Researcher: The target is a DUF3828 domain-containing protein from Enterobacterales, possibly just one domain of it, and the binder is a nanobody.

Target sequence: MRRLFLIAMIFTPLAHAEITAQQQAVKFYNWYIQQAADLKNPLASPNLSRYVESNTYSSLMKAYKADEIDVDYFTKVQNFDDKDWLQHISADKVITDPVCTNVYMTFGQADKKHVSTCFVKEKGEWKIRSVTDIQ

Starting nanobody: QVQLQESGGGLVQPGGSLRLSCAASGSIGRILIMGWYRQAPGKQREQVATIYSGGSTNYADSVKGRFTISRDNAKNTVYLQMNSLKPEDTAVYYCNAFGVLTSGEYENSWGQGTQVTVSS

Co-folded model of the target and the binder:
Amino acid sequence: MRRLFLIAMIFTPLAHAEITAQQQAVKFYNWYIQQAADLKNPLASPNLSRYVESNTYSSLMKAYKADEIDVDYFTKVQNFDDKDWLQHISADKVITDPVCTNVYMTFGQADKKHVSTCFVKEKGEWKIRSVTDIQ
Amino acid sequence: QVQLQESGGGLVQPGGSLRLSCAASGSIGRILIMGWYRQAPGKQREQVATIYSGGSTNYADSVKGRFTISRDNAKNTVYLQMNSLKPEDTAVYYCNAFGVLTSGEYENSWGQGTQVTVSS
């Protein structure tokens, strides 16, 4: 006797997993820093628009085309050790306010850098609205 | 595709200890984040402990000093050592892994859960 209706309704959190802002932040920075390690310009990549909120993206591309970017928008430094940072990307905490889900990021082990990356939902996906230098 | 196999749950008295294990297998490229989440009846799932590829860890305030997450990279296995267990630690514990597959695609994988019950 077989039972076709014995569906164990597992309390799994999601049937198709939507990633968290924390996971999206680590995914973005892993990609972003890898571009630099590969001697590629992530600001020239079409993939950047998939991570960045549309108004922020438009403003960033305007500044980029005008050669008005002095400090990297996403890392808030002029230089970084890409090998050290690729090995040490972490999110310290997530703080949600009325505007953003803020993911506090740490890069590197020897010379740590901290930023707060503000995420918003755009078309159901976590997108970067802004990045704030913390130290 | 990454499969997560959890073990180590069970019934324990308050003040006791348990060690959870989560072994990852399949088309693993690079795991960026592994961790443990828990869900008690009638509550939302909450983060318990997270470990990043570089070894940095993060804990929920309610478990700091009592729980320790660690990783065995050779076995693609993460552990949660749970000490000084309290009744409020009673929940289903889920392993999570987030990373990039050998194909280059990102994957968010969840285990089936293991029950931890802290009761006299």

Where is the site?

Modeller: It spans a helix, around target Q22 to N30, and the neighboring stretch from L86 into a strand. Numbering is sequential along each chain, not an antibody scheme. All structures and binding effects here are computed, and none is measured.

Researcher: The starting nanobody is the baseline. What does S56->G do in CDR2, where the serine grazes target S90?

Modeller: Predicted affinity is lower. Glycine grazes S90 too, so the contacts don't explain it.

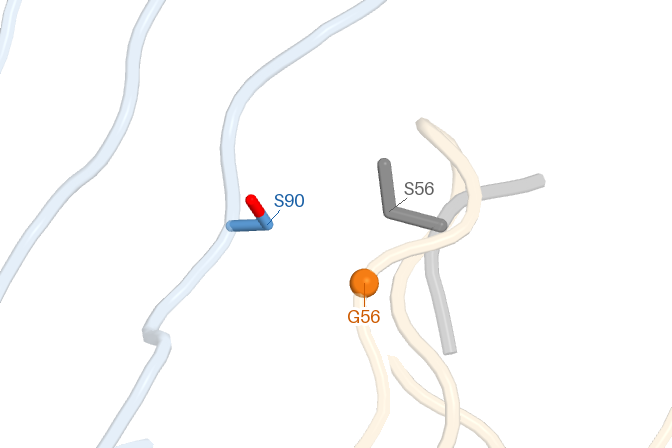
S56->G beside target S90, with old side chains gray, new ones orange and target residues blue. Throughout, dashed lines are the polar contacts of just the one model drawn; a bond that most other predictions lack is treated as absent in the text.

Researcher: And Y52->K/Y106->R? Y52 in CDR2 lies against target V26, S90 and A91, hydrogen bonding to Q22 and the A91 backbone. Y106 in CDR3 rests on target K27 and bonds to N30.

Modeller: This design is far less likely to bind, by the model, and has no reliable placement. Trading aromatic rings for positive charges near V26 and K27 may be costly.

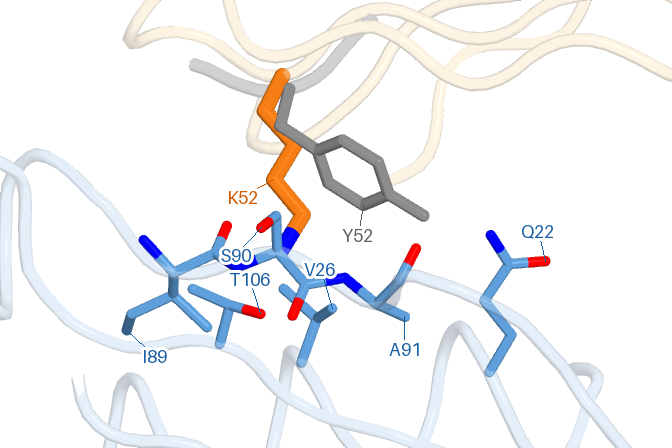
Y52->K laid onto the baseline pose, near target Q22, V26 and A91.

Researcher: What about S53->I? That CDR2 serine only brushes target Q87.

Modeller: The modelled interaction gets stronger, making this the baseline. Isoleucine lightly touches target L86 through I89, though binder Y52 loses its Q22 bond. Extra nonpolar coverage probably helps.

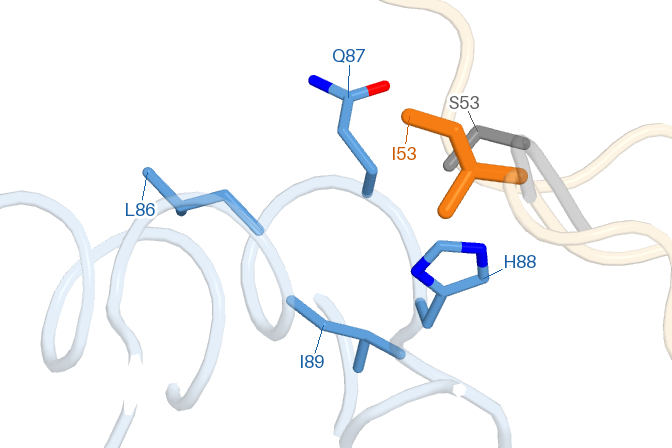
S53->I beside target L86, Q87, H88 and I89.

Researcher: How does S56->N/N58->D/F98->Y/Y106->I fare? S56 grazes target S90, and N58 bonds to the D92 backbone. In CDR3, F98 contacts target I19, Q23 and K27, while Y106 meets K27 and N30.

Modeller: Predicted affinity decreases. N56 gains bonds at target S90 and A91, and Y98 exchanges I19 for V26, but D58 loses the D92 bond and I106 the N30 bond. An acid near D92 may be unwelcome, though no substitution is isolated.

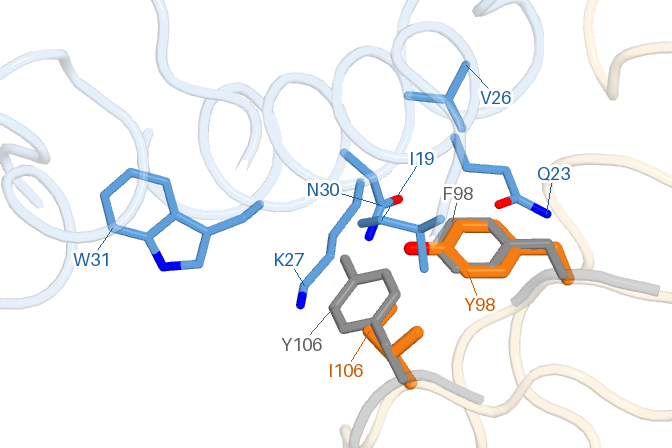
F98->Y/Y106->I near target Q23, V26, K27 and N30.

Researcher: Consider L32->F/Y52->D/I53->F/Y106->R. L32 in CDR1 touches target V26 and N30. Y52 covers target V26, S90 and A91, I53 skims L86 through I89, and Y106 meets K27 and N30.

Modeller: It is computed to be highly unfavorable, with no dependable pose. Charges again occupy binder 52 and 106, but the added rings could also crowd the interface.

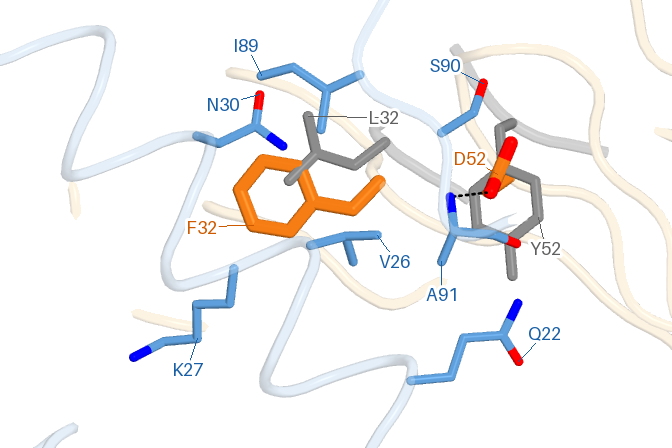
Y52->D/L32->F near target V26, N30 and A91.

Researcher: What happens with G104->R, at a CDR3 glycine with no lasting target contact?

Modeller: The modelled interaction gets weaker. The arginine lands against target R50, and binder Y106 loses its N30 bond. Like-charge repulsion plausibly outweighs the contacts gained elsewhere.

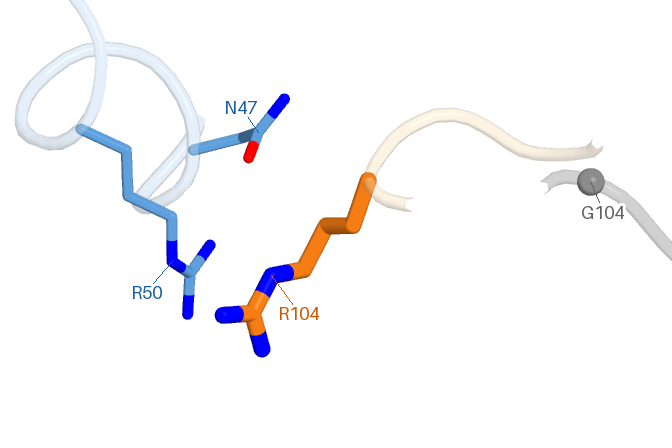
G104->R near target N47 and R50, with the old binder laid onto the new pose.

Researcher: And L32->N, replacing the leucine against target V26 and N30?

Modeller: Predicted affinity is much lower. Asparagine keeps only V26, while binder R30 and N58 lose their bonds to the target backbone. In this pose, the polar amide seems to find no partner.

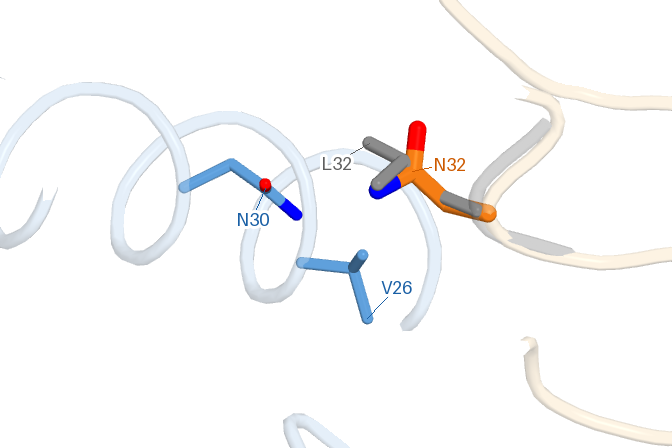
L32->N beside target V26 and N30.

Researcher: What of L32->N/Y52->P/G104->R/Y106->F? L32 touches target V26 and N30, Y52 covers V26, S90 and A91, G104 has no steady contact, and Y106 meets K27 and N30.

Modeller: Predicted affinity increases, and this becomes the baseline. The pose shifts. N32 now bonds to the target I89 backbone, P52 sits on A91, R104 reaches Q34 and forms a salt bridge with D38, and F106 spans V26, K27 and N30. Binder T50 also bonds to target Q22. Two substitutions that were unfavorable alone thus find partners, perhaps because compact proline permits a different fit.

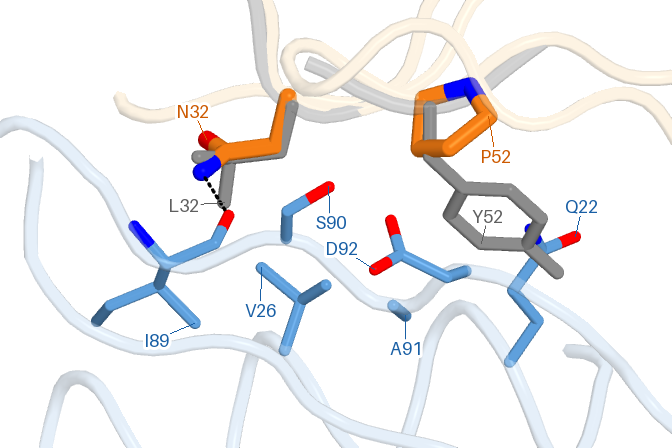
Y52->P/L32->N near target V26, I89 and A91, with the old binder laid onto the new pose.

Researcher: Does I53->L matter? The isoleucine now rests on target S90.

Modeller: Predicted affinity is essentially unchanged, and the baseline keeps isoleucine. Leucine skims target Q87 through S90, suggesting that either nonpolar shape fits.

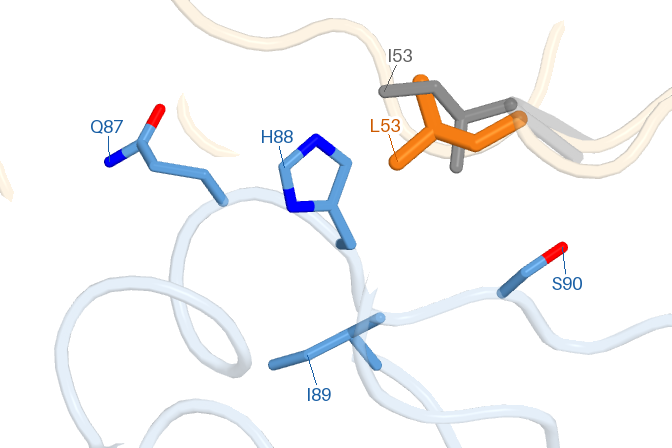
I53->L beside target Q87 through S90.

Researcher: Take T50->I/T57->I/N58->R/S103->N. T50 bonds to target Q22, the T57 backbone to K93, and N58 to the D92 and V94 backbones. S103 has no steady contact.

Modeller: By the model, binding is much less likely, and no convincing pose emerges. Isoleucine cannot replace the T50 hydroxyl, and arginine would bring positive charge near target K93. Either could contribute.

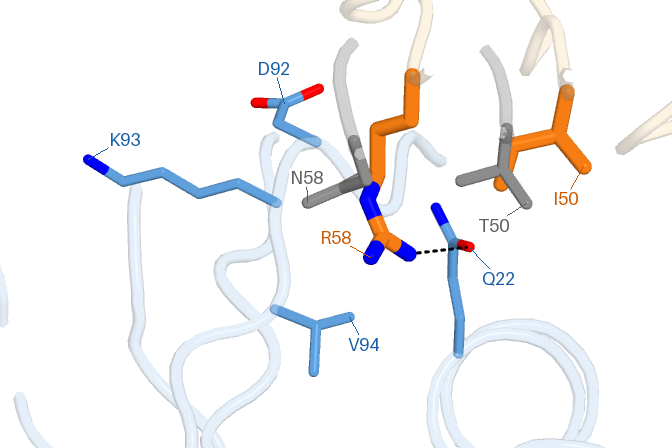
N58->R/T50->I near target Q22, D92, K93 and V94.

Researcher: What does I33->T do? This CDR1 isoleucine nestles against target Q22, Q23 and V26.

Modeller: Predicted affinity decreases sharply, leaving the placement uncertain. Threonine is smaller and more polar, so it probably removes central hydrophobic packing against the helix.

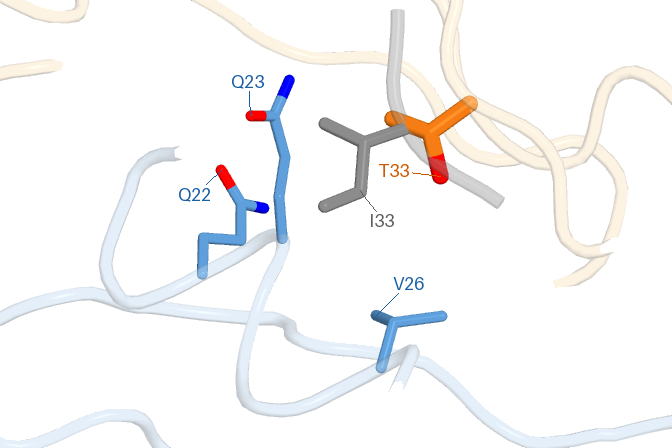
I33->T near target Q22, Q23 and V26.

Researcher: And G54->D/S56->K? The G54 backbone bonds to target S90, and S56 leans on D92.

Modeller: The modelled interaction gets much weaker. D54 loses that bond, although binder G55 picks one up, and K56 merely grazes target D92. The N32 bond to target I89, I53 packing and the R104 salt bridge also go. The larger, charged side chains may unseat the loop.

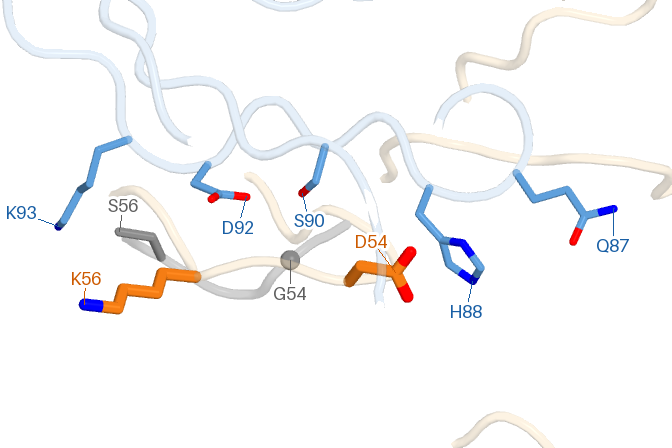
G54->D/S56->K near target S90 and D92.

Researcher: How about R30->I/F106->V? Binder R30, in CDR1, bonds to target N30 and the L86 backbone and touches Q87. F106 covers target V26, K27 and N30.

Modeller: Predicted affinity is higher, so this becomes the baseline. I30 keeps only target Q87, V106 keeps only K27, and binder V100 settles against target N30. The contacts don't readily explain the gain, and neither substitution is isolated.

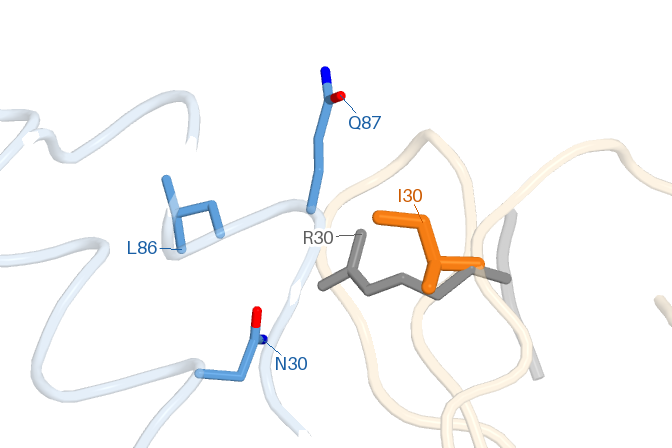
R30->I beside target N30, L86 and Q87.

Researcher: What comes of I30->H/S56->E, with I30 on target Q87 and S56 on D92?

Modeller: The pair is computed to be unfavorable. H30 makes no stable contact. E56 forms a salt bridge with target K93 but also sits near D92, whose negative charge may cancel the benefit.

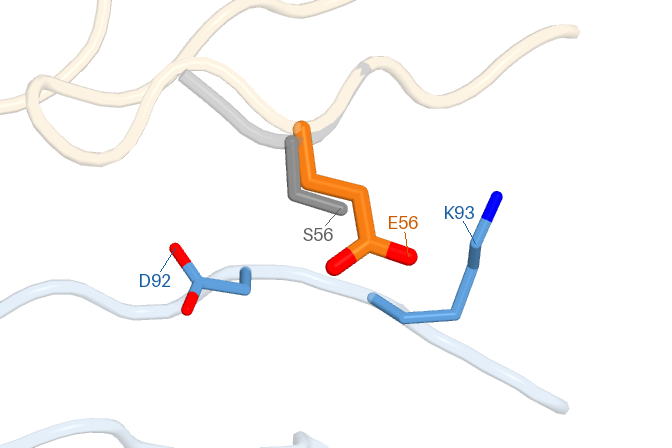
S56->E beside target D92 and K93.

Researcher: And N32->Q/G54->S/F98->T/R104->I? N32 touches target V26 and bonds to I89, G54 bonds to S90, F98 covers Q23 and V26, and R104 now just rests on Q34.

Modeller: Predicted affinity is lower. S54, T98 and I104 add hydrogen bonds to target S90 and D92, Q23, and N30 respectively. However, the longer Q32 misses the I89 backbone, T98 leaves V26, and binder I53 leaves S90. The new bonds apparently don't repay those losses.

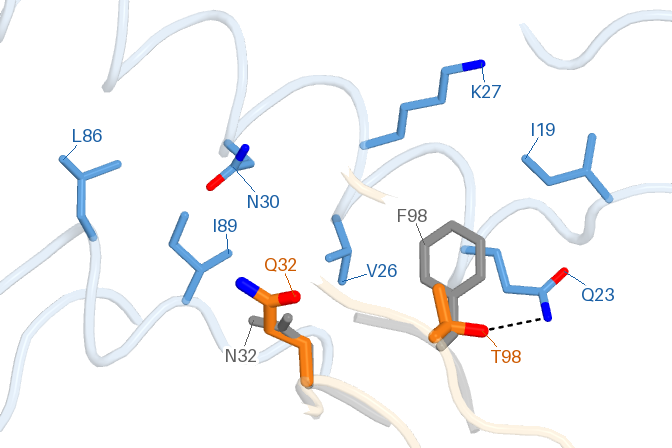
F98->T/N32->Q near target Q23, V26 and I89.

Researcher: What about P52->R, where proline sits on target A91?

Modeller: This design is far less likely to bind, by the model, with no trustworthy pose. A long, charged side chain probably cannot fit there, consistent with the designs carrying lysine or aspartate at 52.

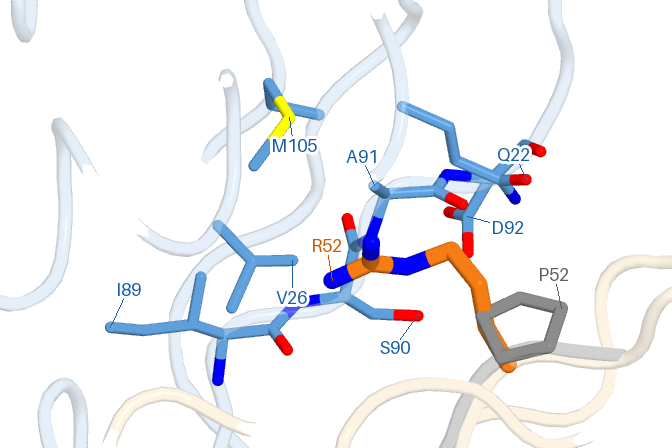
P52->R laid onto the baseline pose, near target V26, S90 and A91.

Researcher: Which design is best overall?

Modeller: The one carrying R30->I/L32->N/Y52->P/S53->I/G104->R/Y106->V. Its predicted affinity is far higher than at the start, and its modelled interface is confident.

Final sequence: QVQLQESGGGLVQPGGSLRLSCAASGSIGIINIMGWYRQAPGKQREQVATIPIGGSTNYADSVKGRFTISRDNAKNTVYLQMNSLKPEDTAVYYCNAFGVLTSREVENSWGQGTQVTVSS

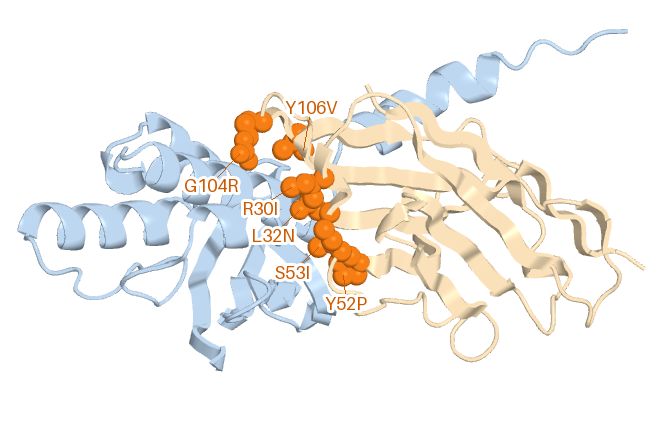
The whole final complex, target pale blue and binder pale orange, with side chains that differ from the start as orange spheres.

Researcher: What does this target want from a binder?

Modeller: The predictions favor nonpolar packing on the helix and hydrogen bonds along the strand. Binder I33 and F98 cover target Q23 and V26, with V100 on N30 and V106 on K27. Compact P52 meets target A91, isoleucine or leucine suits binder 53, and I30 rests on Q87. Binder N32, G54, T57 and N58 bond along target I89 to V94, while T50 and N96 bond to Q22 and Q23.

The predictions argue against charge at binder 52 and a smaller polar residue at 33. Less certainly, since they come in combinations, charges at 54, 56, 58 and 106 look unfavorable. N32 and R104 appear useful only together with the substitutions that shift the pose.